Client: The target is a bacterial globin domain-containing protein: MSPDQVHLIRKSFAELSRLEHVAALVFYRRLFELDPKLRSLFTADIEEQSRKLIDMLGVLISMLERPVGLELELRAMGARHAGYGVKDEHYATVGQALLDMLASALGEDFTPEVRAAWTELYGAVESTMKAGALESDSDVLHDHRADK
The starting design is an 86-residue minibinder: SLKRIKRDFKVAVDYLLFHVEEALKLKAKNDPKYKEEYEKTLKKMKEEYDKYKKYFSDNDFVKELKKLTKDKKAIDLFIELLNKVQ

Co-folded model of the target and the binder:
Amino acid sequence: MSPDQVHLIRKSFAELSRLEHVAALVFYRRLFELDPKLRSLFTADIEEQSRKLIDMLGVLISMLERPVGLELELRAMGARHAGYGVKDEHYATVGQALLDMLASALGEDFTPEVRAAWTELYGAVESTMKAGALESDSDVLHDHRADK
Amino acid sequence: SLKRIKRDFKVAVDYLLFHVEEALKLKAKNDPKYKEEYEKTLKKMKEEYDKYKKYFSDNDFVKELKKLTKDKKAIDLFIELLNKVQ
Repeated sequence: MSPDQVHLIRKSFAELSRLEHVAALVFYRRLFELDPKLRSLFTADIEEQSRKLIDMLGVLISMLERPVGLELELRAMGARHAGYGVKDEHYATVGQALLDMLASALGEDFTPEVRAAWTELYGAVESTMKAGALESDSDVLHDHRADK
Repeated sequence: SLKRIKRDFKVAVDYLLFHVEEALKLKAKNDPKYKEEYEKTLKKMKEEYDKYKKYFSDNDFVKELKKLTKDKKAIDLFIELLNKVQ
């Protein structure tokens, strides 16, 4: 990810953050519209989940200059979400909901360049989280199970 | 800027609609938590209304709402709550 893309992400996230947790509810509304079955994976209060989403994005974005620490955290997160029942196909739906939230919150400021930067960031996050999930399965020898 | 404020307003209406829809799900199931969820939604409506009333009329709230949904029950409950926070 280029330094210019990092700047675009940080600037656009600052704009998104102005709306606090209200913007994150757009993410969850869009997520559940795309796949209603995902509702069962979010058992906590959606307003609390919205606050947690914005906080988590802030932490991840603050770590963009610390790529080793960020990679380790994303791998651990991927393993945890696999334990919650999140599957590979869910990442595409989450990615679309994220971009739809940004489009709604940023309007004309969601330029092709900003969209490309977020798409690249999410692609890297998704790939790293999936790697963490696979390593967790190998570590517990899930490959021996017939039901995979 | 007014462009940013209008953009934020649209997101706020979507936010309020979500909570109206959640309350209606409880009502449809005769869930006793409906009364609690109704009051929470009224509080959220008051908070957002106070933030935007300097810039937008009640009609502006309804116009934005109708861009997001055709569900009559959701529209009616939203308007009921909007009238209560005046």
Where do they meet?

Consultant: Mostly along the binder's first helix. It lies across a largely helical target site, where nonpolar L19, V22, L25 and I46 sit among charged residues such as E15, R18, R29 and R39, beside a loop carrying E108 and D109. The structures and binding effects here all come from computation, so treat them as plausible estimates that nobody has measured.

Client: What does K25->R do? The binder's K25, in the first helix, has no consistent target contact.

Consultant: Predicted binding is stronger, and this variant becomes the current lead. R25 lies against target R39 despite their like charges, perhaps because flat guanidinium groups can stack. Elsewhere, binder F18 gains target Y28 and F32 and binder D14 gains target V26, while binder R7 and Y15 each lose a hydrogen bond.

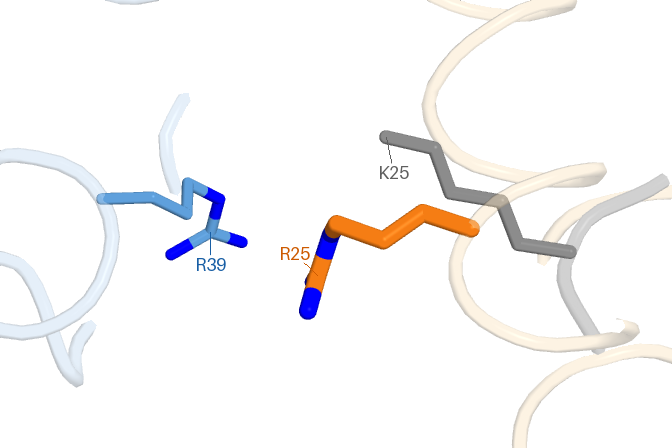
K25->R beside target R39, with the old side chain gray, the new one orange and target residues blue. Only one of the repeated predictions is pictured each time, with dashes for its possible hydrogen bonds; the discussion ignores those that don't recur across predictions.

Client: And R25->Q, replacing that arginine against target R39?

Consultant: Predicted affinity falls. Glutamine hydrogen-bonds to R39 and removes the like-charge pairing, but arginine's broad contact seems to be worth more.

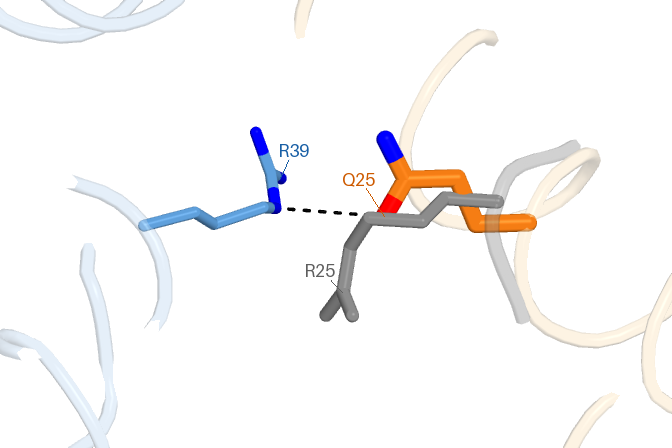
R25->Q with target R39.

Client: Binder L17 rests against target R29. How does L17->D fare?

Consultant: It is expected to hurt. The model cannot place this variant reliably, so there are no new contacts to read. An acid near arginine sounds attractive, but leucine's nonpolar surface may matter more.

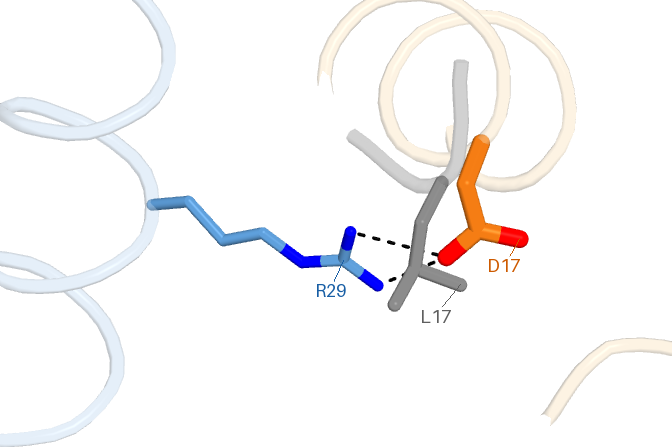
L17->D with target R29.

Client: Binder E21 both touches target R29 and forms a salt bridge with it. What about E21->Q?

Consultant: That brings a large predicted gain, and the current lead now carries K25->R + E21->Q. Q21 still touches R29 without the salt bridge, while binder F18 loses target Y28 and binder H19 loses its packing with target L25. These contacts don't explain the gain. Possibly a neutral amide is easier to shield from water, with binder D14 already pairing with R29.

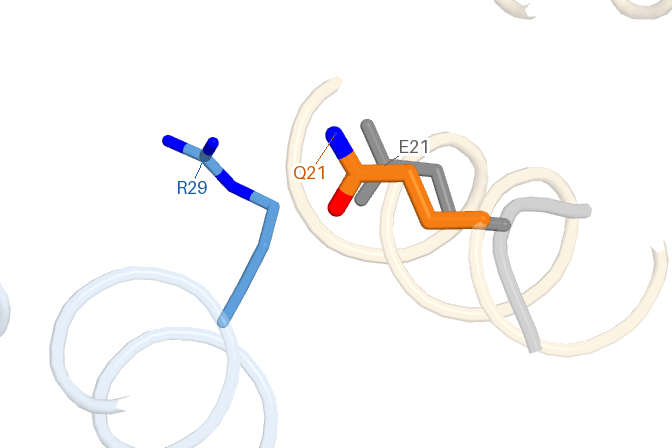
E21->Q with target R29.

Client: Binder R4 forms a salt bridge with target E15 and leans on the like-charged target R18. What happens with R4->K?

Consultant: Predicted binding is essentially unchanged, so R4 stays. Lysine makes the same contacts, suggesting that either long, positive side chain serves.

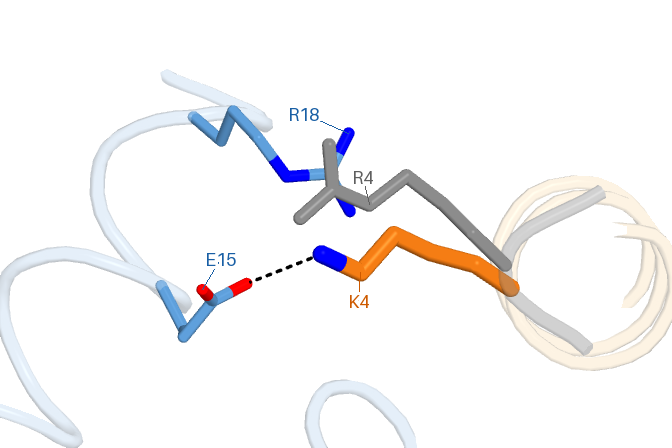
R4->K with target E15 and R18.

Client: How about E22->V, at the binder glutamate that pairs with target R39?

Consultant: Predicted affinity falls sharply, and no dependable binding arrangement emerges. Valine cannot form the salt bridge, and its branching near the backbone suits helices poorly. Either could contribute.

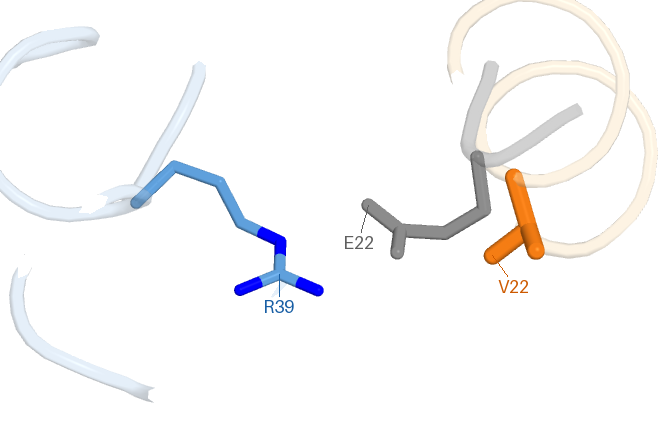
E22->V with target R39, the variant overlaid on the earlier design's pose.

Client: Binder D8 has a salt bridge to target R18. What does D8->Q give?

Consultant: Weaker predicted binding. Q8 finds no lasting partner, binder R4 and R7 lose their salt bridges to target E15, and R4 no longer leans on R18. The aspartate probably steadies this whole cluster by offsetting its crowded positive charges.

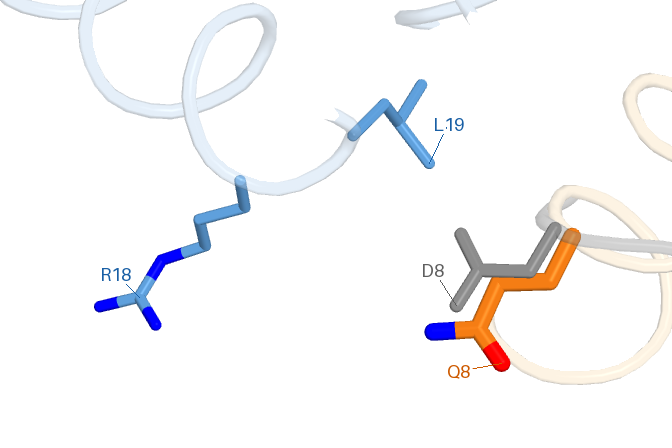
D8->Q with target R18 and L19.

Client: Binder H19 only grazes target L25 and E47. Does H19->L matter?

Consultant: It gives a predicted loss. Leucine makes no regular target contact, binder Q21 leaves target R29, and binder K40 loses a salt bridge to target E47. Histidine may help position its surroundings, though its own faint contacts explain little.

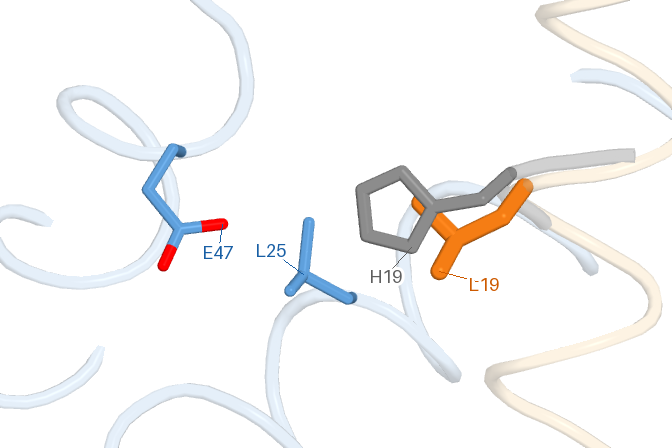
H19->L with target L25 and E47.

Client: What about D14->N? Binder D14 touches target V26 and R29, forming a salt bridge with the latter.

Consultant: Predicted affinity holds about level, and D14 is kept. Asparagine still touches V26 and hydrogen-bonds to R29, while binder F18 regains target Y28. A small polar partner for R29 appears sufficient here, charged or not.

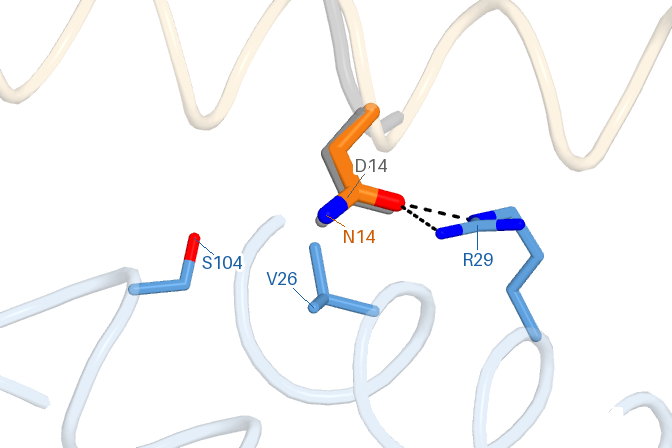
D14->N with target V26, R29 and S104.

Client: Back at binder E22 and its salt bridge to target R39, what does E22->T do?

Consultant: Predicted binding is much weaker. Threonine makes no stable target contact, so a hydroxyl does not replace the acid. Like valine, it is short, uncharged and branched, which suggests the position needs glutamate's reach and charge, and perhaps its comfort in a helix.

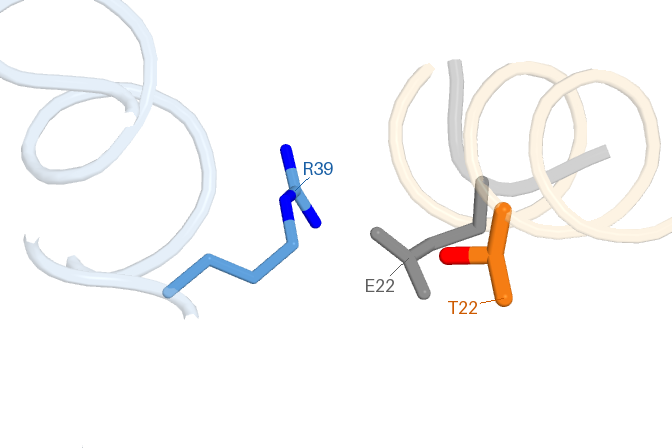
E22->T with target R39.

Client: And D8->T, again at the binder's partner for target R18?

Consultant: Predicted binding is reduced. T8 touches target L19 but has no salt bridge, and binder R7 is no longer close to R18. With both neutral replacements behind aspartate, the negative charge is probably what counts.

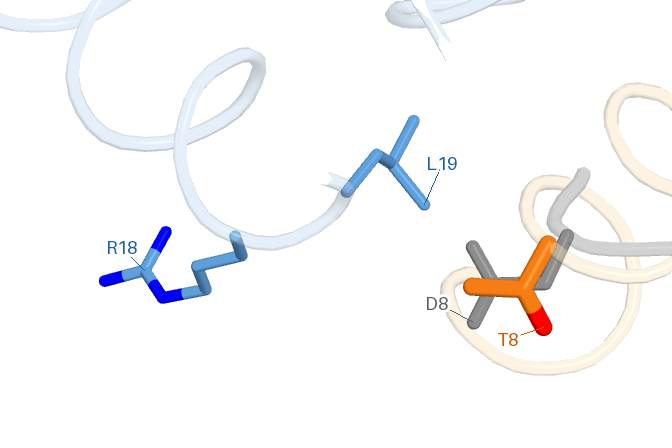
D8->T with target R18 and L19.

Client: Binder Y15 sits on target V22 and L25. What comes of Y15->F?

Consultant: There is no appreciable change in predicted binding, so tyrosine remains. Phenylalanine covers the same two residues, implying that the ring does the work on this nonpolar patch and the hydroxyl is dispensable.

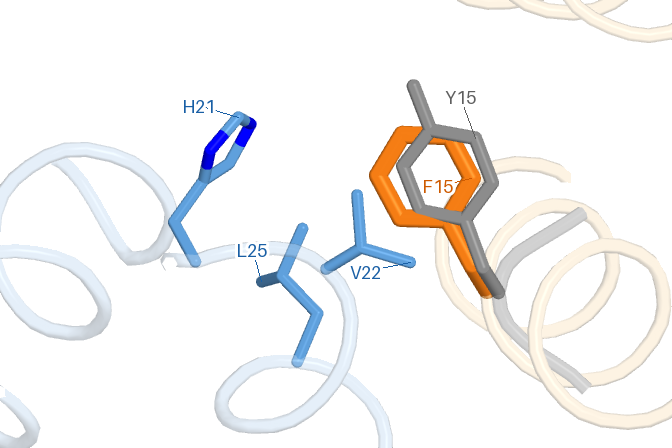
Y15->F with target H21, V22 and L25.

Client: Binder F18 nestles among target L25, R29, F32 and I46. How does F18->W do?

Consultant: It produces a large predicted loss. Tryptophan keeps L25, R29 and I46 but loses F32. The hollow likely fits a single ring, and the bulkier double ring cannot settle in the same way.

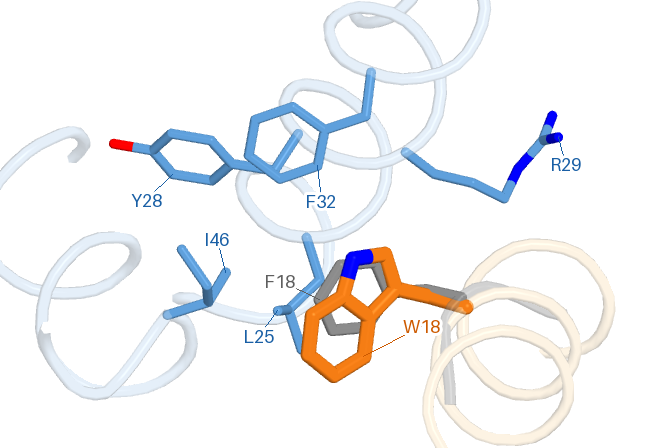
F18->W with target L25, Y28, R29, F32 and I46.

Client: What about L17->K, at the binder leucine lying on target R29?

Consultant: Predicted affinity drops steeply, and the model again offers no trustworthy placement. Since both charges do worse than leucine, nonpolar contact with R29's long side chain is probably valuable. Repulsion from R29 could explain lysine's larger penalty.

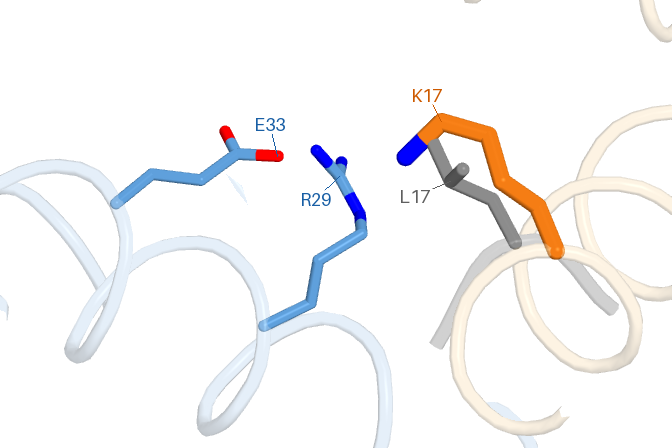
L17->K with target R29 and E33.

Client: Binder F9 is in the first helix but has no regular target contact. What does F9->W do?

Consultant: Predicted binding is improved, and the mutation joins the current lead. W9 makes no regular target contact either, and binder Q21 stops touching target R29, so the interface doesn't account for the gain. The larger ring might support the binder's own fold.

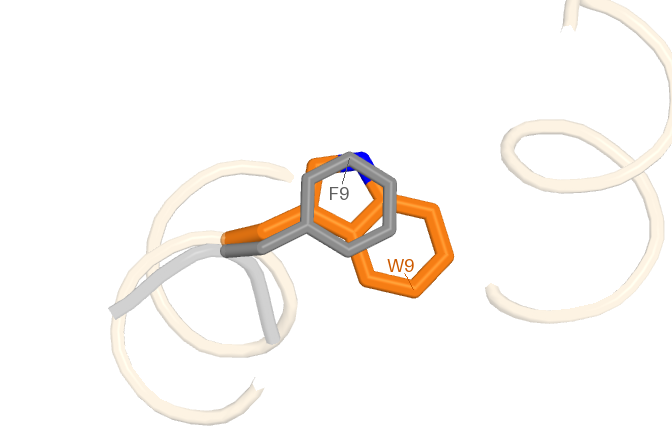
F9->W, with no target residue near enough to draw.

Client: The binder's own E47, in its second helix, also lacks a lasting target contact. What about E47->F?

Consultant: Predicted binding stays about the same, and the glutamate is retained. Phenylalanine does not engage the target either, which is presumably why so different a side chain has little effect.

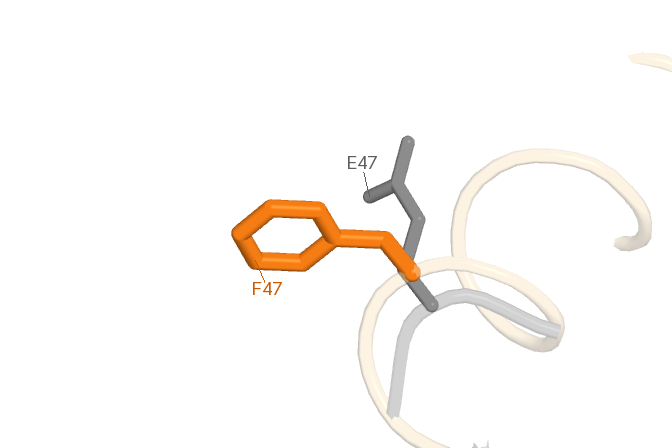
Binder E47->F, with no target residue near enough to draw.

Client: Which design comes out best overall?

Consultant: The one carrying F9->W + E21->Q + K25->R. Its predicted binding is far stronger than the starting design's, and its interface is modelled with confidence.
Its sequence is: SLKRIKRDWKVAVDYLLFHVQEALRLKAKNDPKYKEEYEKTLKKMKEEYDKYKKYFSDNDFVKELKKLTKDKKAIDLFIELLNKVQ

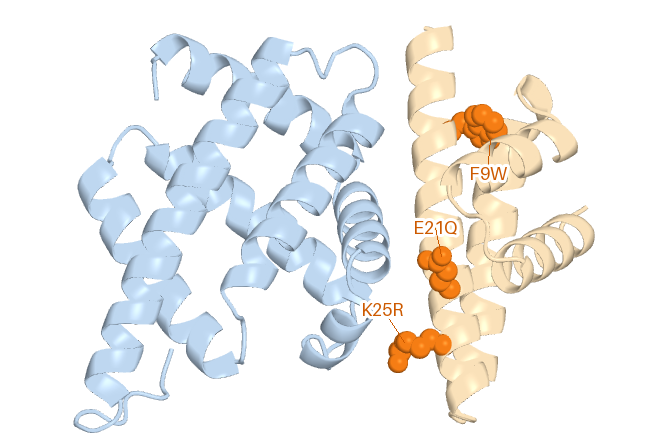
The whole final complex, with the target pale blue, the binder pale orange and side chains that differ from the start as orange spheres.

Client: So what does this target want from a binder?

Consultant: The predictions favor a helix with a nonpolar center and well-placed charges at either end. In the center, they favor phenylalanine at binder 18, among target L25, Y28, R29, F32 and I46, tyrosine or phenylalanine at binder 15, over target V22 and L25, and leucine at binder 17, against target R29. Near that arginine, binder 14 accepts aspartate or asparagine, while binder 21 does much better as glutamine than glutamate.

At one end, target R18 favors aspartate at binder 8, and target E15 pairs with arginine or lysine at binder 4. Binder K3 and R7 reach the target's acidic loop, though neither is varied here. At the other end, target R39 favors glutamate at binder 22 with arginine at 25. Tryptophan at binder 9 is preferred for less clear reasons.

The predictions argue against tryptophan at binder 18, either charge at 17, leucine at 19, and neutral replacements for the acids at 8 and 22. Salt bridges need judging one by one: those to target R18 and R39 appear important, whereas either one to R29 can be given up singly without a predicted cost.